# Nanobody swaps against an HTH marR-type domain-containing protein

The target was an HTH marR-type domain-containing protein from unclassified Methanomassiliicoccales.

Target sequence: MSKVAFCPHCHRAVSSVKYGDRIVLYLDRFKPLPEDVRDIKDPRRFTAEGLSDSLGIPIAAVYRAKEQLVAQGILDLTLRWRLNKDGKRVFMFSLTPRGRAYAAALRAFQQSMEEALP

Starting nanobody, numbered sequentially along the chain: QVQLQESGGGLVQAGGSLRLSCAASGTTFSIAVMGWYRQAPGKERELVAGIARLGATRYADSVKSRFTISRDNAKNTVYLQMNSLKPEDTAVYYCAALDDTVSLTRYWGQGTQVTVSS

Predicted structure:
Amino acid sequence: MSKVAFCPHCHRAVSSVKYGDRIVLYLDRFKPLPEDVRDIKDPRRFTAEGLSDSLGIPIAAVYRAKEQLVAQGILDLTLRWRLNKDGKRVFMFSLTPRGRAYAAALRAFQQSMEEALP
Amino acid sequence: QVQLQESGGGLVQAGGSLRLSCAASGTTFSIAVMGWYRQAPGKERELVAGIARLGATRYADSVKSRFTISRDNAKNTVYLQMNSLKPEDTAVYYCAALDDTVSLTRYWGQGTQVTVSS
Repeated sequence: MSKVAFCPHCHRAVSSVKYGDRIVLYLDRFKPLPEDVRDIKDPRRFTAEGLSDSLGIPIAAVYRAKEQLVAQGILDLTLRWRLNKDGKRVFMFSLTPRGRAYAAALRAFQQSMEEALP
Repeated sequence: QVQLQESGGGLVQAGGSLRLSCAASGTTFSIAVMGWYRQAPGKERELVAGIARLGATRYADSVKSRFTISRDNAKNTVYLQMNSLKPEDTAVYYCAALDDTVSLTRYWGQGTQVTVSS
């Protein structure tokens, strides 16, 4: 069970996970996207709409998180896009190497409860 | 080579408040996770609160609702607002940081004493 709130039965530290962190952890489950968008398997998964559907995050919140993640150097959307049915460009979310390192730090942070070591 | 500088500790009466600050220096990018541990005499060091760069938080059960962690990413600084202090909160409080490099290096401050008298 993904830890989003307090668990009274296990007396663990209570945590809160923000939308941007959820997007980062989700994207880190997949291999880096191919440079050629035609080679991407299941490309909708990496779009804002696909992320909104997969994570249950409001689409407006996905776009707001995108701005922060790009500004932090965690996401790169600049070269991977395709046209949707309305003829608009739809960019695909791809983690940078810094973004993958941040995902690793998040997992360590979420897993280091009870290991109160220096 | 990250250095952590803590401030804000001291002596306070039970029911009072203190605000701890910790600034990280020696890096060109934001620290992935920052937080506070504490250690009372004869006890093991324990997590008090932590916060990730994008906002995910964790709190020990014993301080939830009384302590609030926050951070200013532009300054690489973390804050711990401690309200409704109890004698049991008396400890040395250590700032801690986890970077987002491939090494996932952990850094510790020197600690600041918080003493709560009844």

All structures were computed models of nanobody and target together, so every binding outcome was predicted rather than measured.

## L54S and L104P

The first mutant replaced two nanobody leucines. In CDR2, L54 lay against target I74 and Y102 and made a backbone hydrogen bond to Y102; in CDR3, L104 rested on target A104 and A105. The mutant ranked worse than the starting design, which remained the incumbent. It could not be placed reliably on the target. Both swaps plausibly removed hydrophobic contact, but their effects were not separable.

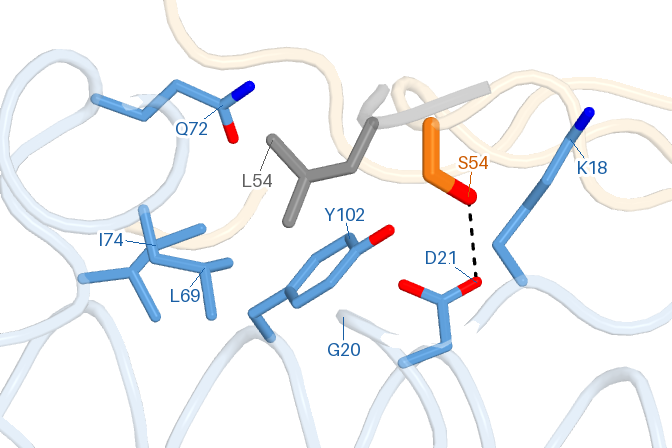
L54S, with the old side chain gray, the new one orange and target residues, including I74 and Y102, blue. These views use one predicted model apiece and draw its polar contacts as dashes; the text follows the consensus of the predictions, so the two can differ.

## L54E and T57Y

Nanobody L54, beside target I74 and Y102, became glutamate, while CDR2 neighbor T57, which had no consistent contact, became tyrosine. Predicted affinity was lower, and the modeled complex was uncertain. A charge may have been costly against this largely nonpolar patch, although T57Y could also have contributed.

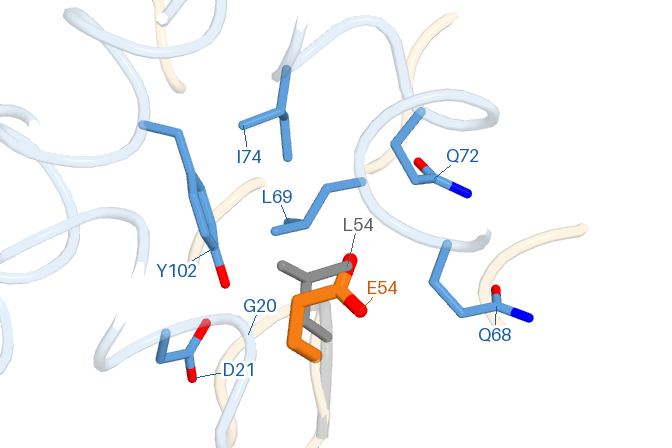
L54E with target D21, I74 and Y102.

## L98N

Asparagine replaced CDR3 residue L98, which touched target A105. The swap was predicted to be deleterious. No dependable binding geometry emerged, but a polar amide was probably a poor partner for the alanine methyl group, which offers no hydrogen bond to replace those made with water.

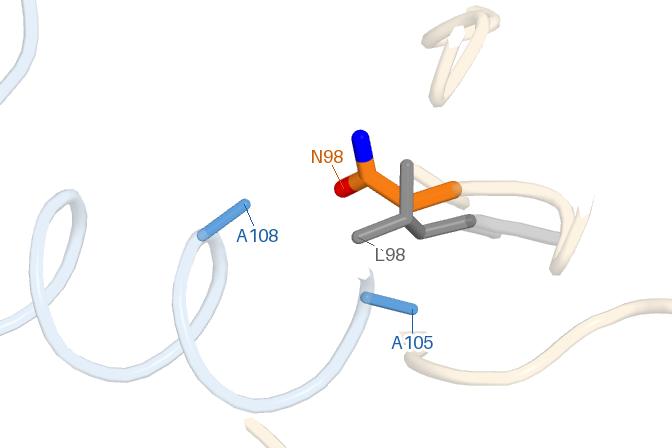
L98N with target A105 and A108.

## L54P

This mutant changed only nanobody L54, the partner of target I74 and Y102. It came out behind in the prediction, with its placement unresolved. Proline has less reach than leucine and constrains the backbone, so both the nonpolar contact and the loop's hydrogen bonding may have suffered.

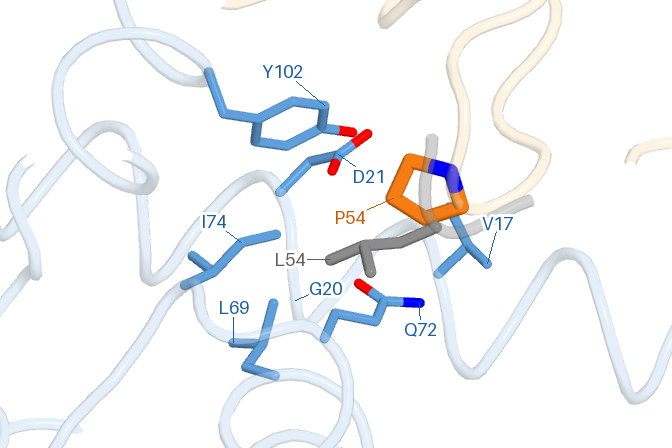
L54P with target L69, I74 and Y102.

## L54R and L104V

Arginine replaced nanobody L54 next to target I74 and Y102, and valine replaced L104 over target A104 and A105. The result was a predicted loss, without a trustworthy model of the contacts. Arginine probably could not reproduce leucine's compact, nonpolar fit, though the shorter valine may have shared responsibility.

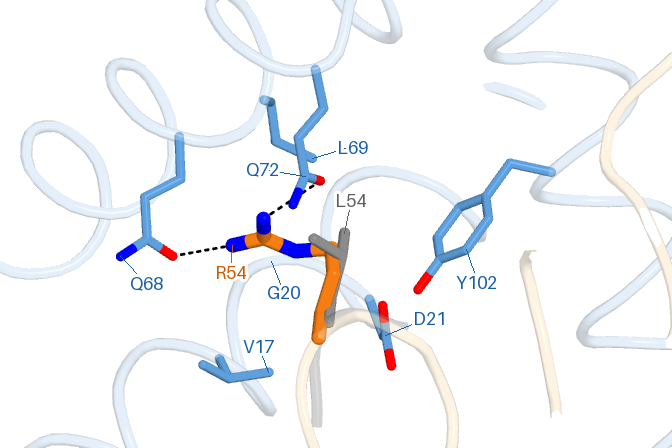
L54R with target D21, Q68, L69 and Y102.

## G50Y

CDR2 residue G50, which only grazed target F109, became tyrosine. This mutant ranked far better and became the incumbent. The new ring lay against target F109, Q110 and M113. Nanobody V33 also gained contact with target A105 and L106, and framework L47 with target S112. The ring likely filled space that glycine had left empty, burying hydrophobic surface along the target helix.

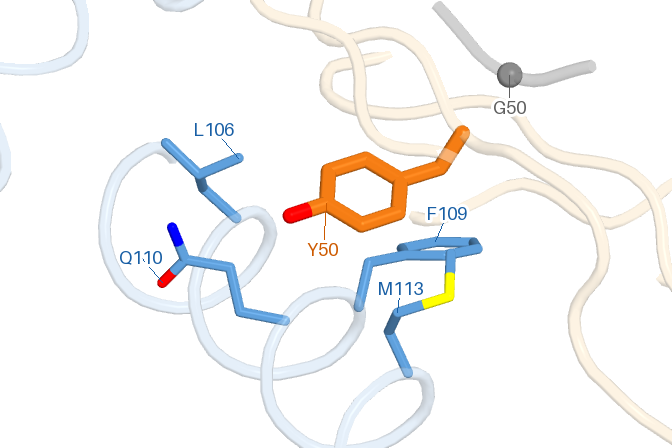
G50Y with target L106, F109, Q110 and M113.

## Y50F and A56M

Nanobody Y50, against target F109, Q110 and M113, became phenylalanine. In the same loop, methionine replaced A56, which touched target D21 and formed a backbone hydrogen bond to it. The pair gave a predicted gain and was carried forward.

F50 kept the tyrosine's partners, suggesting that the hydroxyl was dispensable. M56 preserved the D21 interactions and reached target V17 and L106. Nanobody F29 gained a backbone hydrogen bond to target R98, while nanobody R58 lost a salt bridge to target E114. Methionine's nonpolar reach may have helped, but neither swap was tested alone.

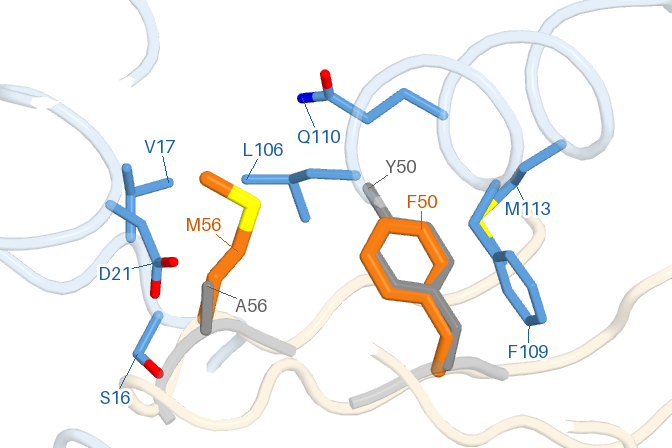
A56M and Y50F with target V17, D21, L106, F109 and M113.

## F29S and A32S

Two CDR1 residues became serine: F29, whose backbone bonded to target R98, and A32, which touched target Y102. Predicted affinity was far lower than the incumbent's, and no clear arrangement on the target emerged. Serine can make the same backbone bond, so lost support for the loop or added polarity beside Y102 seemed likelier causes.

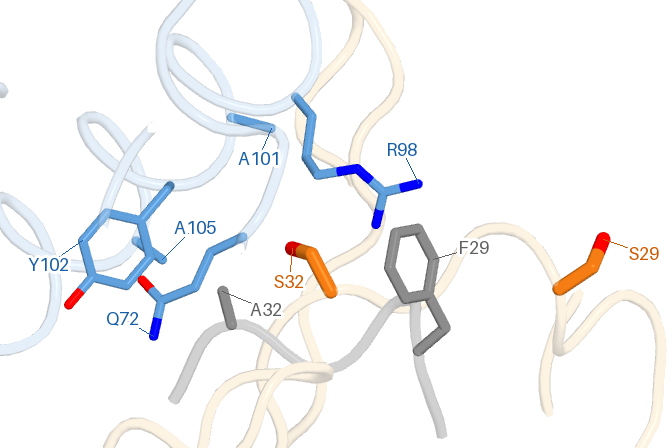
A32S and F29S with target R98, A101 and Y102.

## T101P and R106Y

In CDR3, proline replaced T101, which brushed target A101, and tyrosine replaced R106, which brushed target F109. The mutant came out far behind in the prediction and could not be positioned with confidence. Those marginal contacts did not explain so large a loss; a change in loop shape was one possibility.

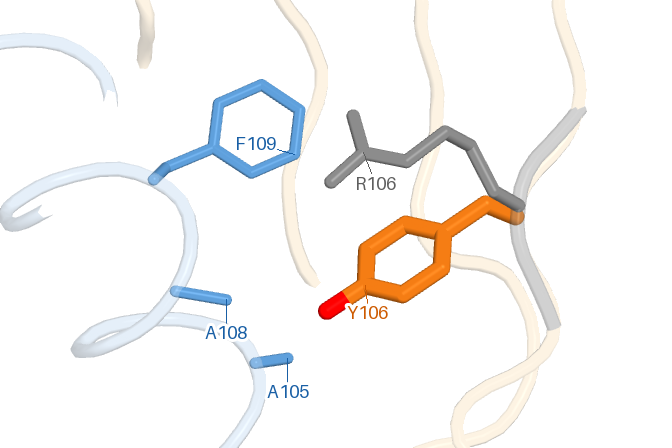
R106Y, with the mutant overlaid on the incumbent's pose beside target A105, A108 and F109.

## I51L and L98V

CDR2 residue I51, which had no persistent target contact, became leucine. CDR3 residue L98, by then touching target A105 and F109, became valine. The mutant came out ahead in the prediction and took over as incumbent. L51 still lacked a stable partner and V98 kept the leucine's, so the contacts left the gain unexplained. Unlike the earlier asparagine, valine preserved the nonpolar character that position 98 appeared to need.

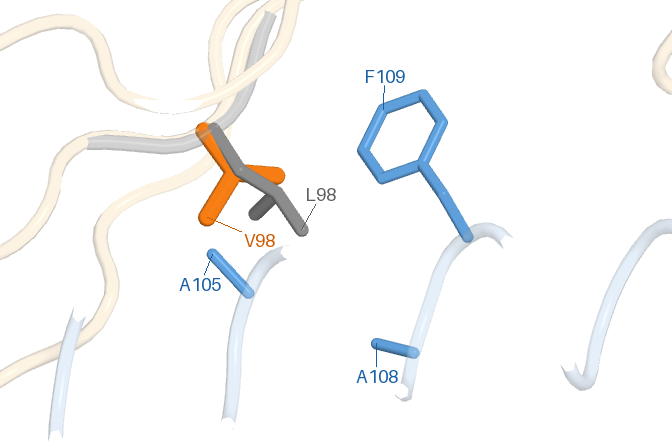
L98V with target A105, A108 and F109.

## F50G and T101S

Nanobody F50, seated against target L106, F109, Q110 and M113, reverted to glycine, and T101, lightly touching target A101, became serine. A large predicted loss followed. The nanobody shifted, with G50 only skimming F109 and S101 still marginal. Nanobody L47 and R58 lost target M113, and V98 lost target F109, although R58 picked up target Q110. Removal of the ring was the likelier cause.

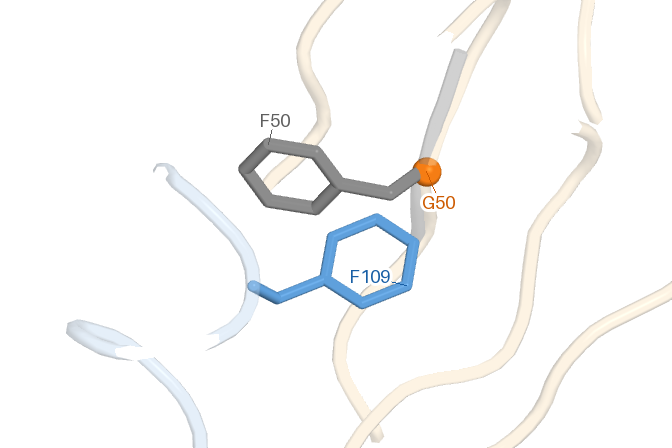
F50G beside target F109, with the incumbent overlaid on the mutant's pose.

## Y59W

Tryptophan replaced CDR2 residue Y59, which made only glancing contact with target M113. The mutant ranked far worse. W59 found no lasting partner, and other CDR2 interactions disappeared: F50 with target L106, L54 with target G20, and the R53 backbone hydrogen bond to target Y102. The larger ring may have disturbed how the loop sat.

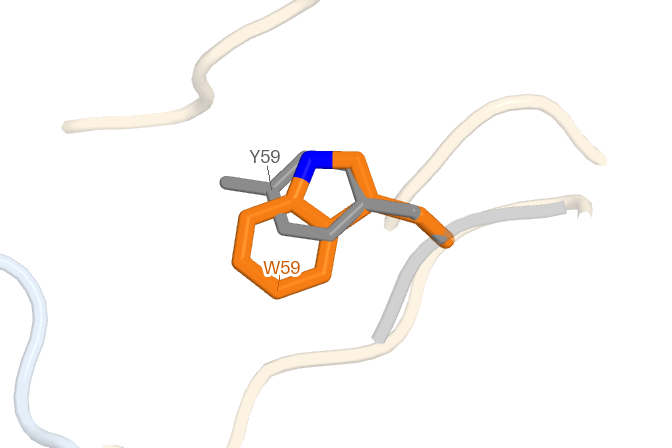
Y59W, with the incumbent overlaid on the mutant's pose and no target residue near enough to draw.

## F50G

Glycine replaced nanobody F50, the partner of target L106, F109, Q110 and M113, this time alone. The swap was predicted to be strongly deleterious. G50 retained only a faint contact with F109, while nanobody V33, L54 and M56 lost target A105, L69 and L106, respectively. New contacts from nanobody R58 to target Q110 and from W108 to target L117 did not compensate. This isolated the ring's importance and suggested that it also helped seat neighboring residues.

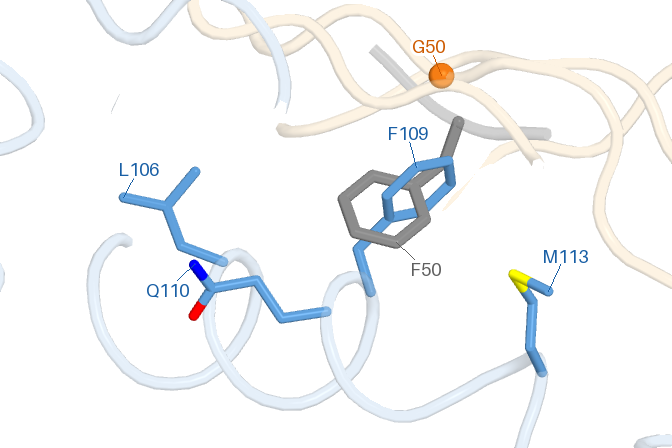
F50G with target L106, F109, Q110 and M113.

## R53W and D100V

CDR2 residue R53, hydrogen-bonded to target Q72 and Y102 but close to the like charge of target R98, became tryptophan. CDR3 residue D100, which formed a salt bridge with R98 and touched target A101 and Y102, became valine. Predicted affinity was lower.

W53 lay against Q72, R98 and Y102 without the hydrogen bonds, and V100 touched only A101. Nanobody T57 gained a backbone bond with target S16, but V33 and F50 lost target L106, among other changes. The missing polar interactions probably outweighed any relief of charge repulsion.

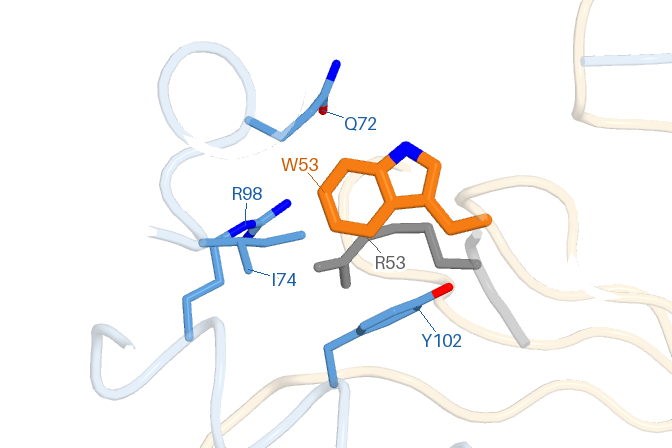
R53W with target Q72, I74, R98 and Y102.

## D100Y and T101F

Aromatic residues replaced nanobody D100, the salt-bridge partner of target R98, and T101, at the fringe of target A101. This mutant ranked far worse than the incumbent. Y100 touched target R98 and Y102 without pairing charges, and F101 made no consistent contact. Nanobody F29 lost its bond to R98, while F50 and R53 lost packing against target L106 and Q72, respectively. The result again suggested a role for the aspartate, though added bulk may also have mattered.

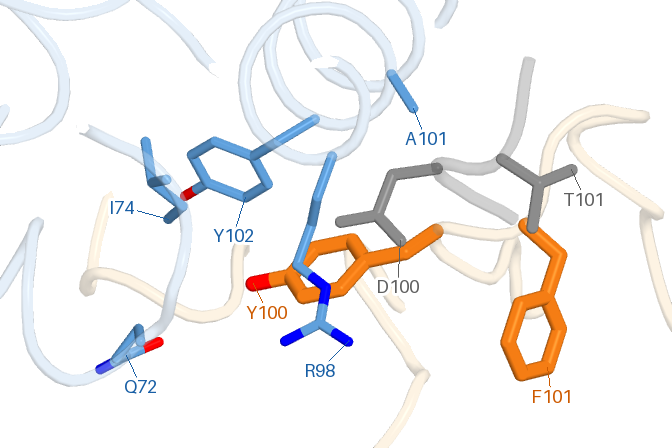
D100Y and T101F with target R98, A101 and Y102.

## L54A

Alanine replaced nanobody L54, which in the incumbent nestled among target G20, D21, Q68, L69 and Y102. The predicted loss was large, and the complex could not be modeled with confidence. Since alanine is also nonpolar, the site appeared to need leucine's size and shape as well as its hydrophobicity.

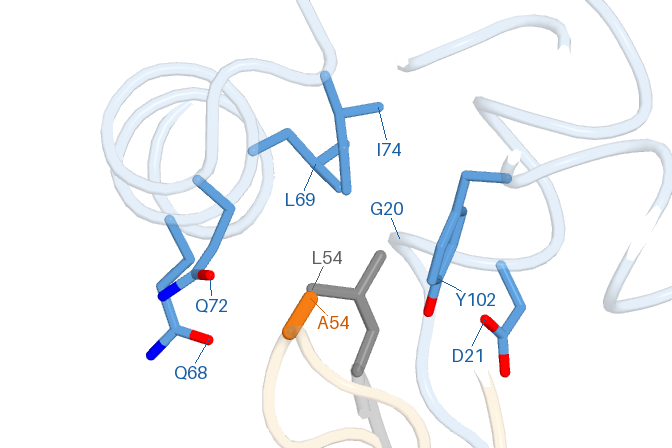
L54A with target G20, D21, Q68, L69 and Y102.

## R53S and M56F

Serine replaced nanobody R53, which bonded to target Q72 and Y102, and phenylalanine replaced M56, which contacted target D21 and L106. The mutant fell far behind in the prediction, leaving no reliable contacts to inspect. Serine may have been too short to reach Q72, or the rigid ring may have fitted less well than flexible methionine.

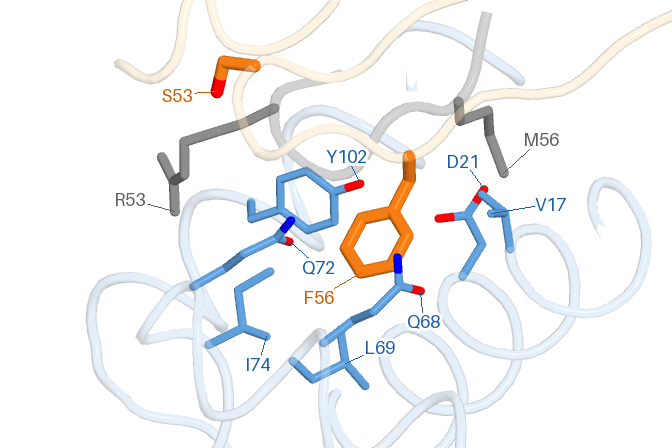
M56F and R53S with target V17, D21, Q72 and Y102.

## The final design and what the predictions favored

The best design carried G50F, I51L, A56M and L98V. It ranked far better than the start, and its interface was modeled with confidence.

Final sequence: QVQLQESGGGLVQAGGSLRLSCAASGTTFSIAVMGWYRQAPGKERELVAFLARLGMTRYADSVKSRFTISRDNAKNTVYLQMNSLKPEDTAVYYCAAVDDTVSLTRYWGQGTQVTVSS

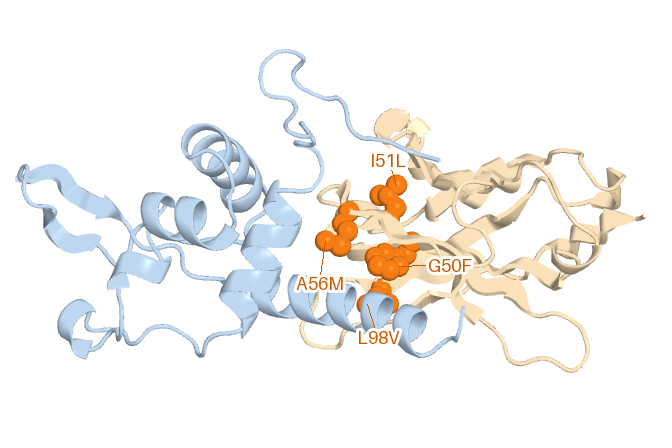
The final complex, with the target pale blue, the nanobody pale orange and side chains that differ from the start as orange spheres.

The predictions favored nonpolar coverage of the target's helical surface from A101 to M113. The clearest requirements were an aromatic ring at nanobody position 50, facing target F109 and M113, and leucine at 54, between target L69 and Y102. Nanobody A32, V33, L47, V98 and L104 extended this coverage. Methionine at 56 and valine at 98 were favored only as members of paired swaps, as was leucine at 51.

The favored designs also kept polar links: nanobody D100 to target R98, R53 to target Q72, and the CDR2 backbone to target D21. The side chains at 53 and 100, however, were never tested singly. The predictions argued against glycine at 50, a small, polar, charged or proline residue at 54, asparagine at 98 and tryptophan at 59. They also advised caution at lightly contacting loop positions, where swaps accompanied large predicted losses.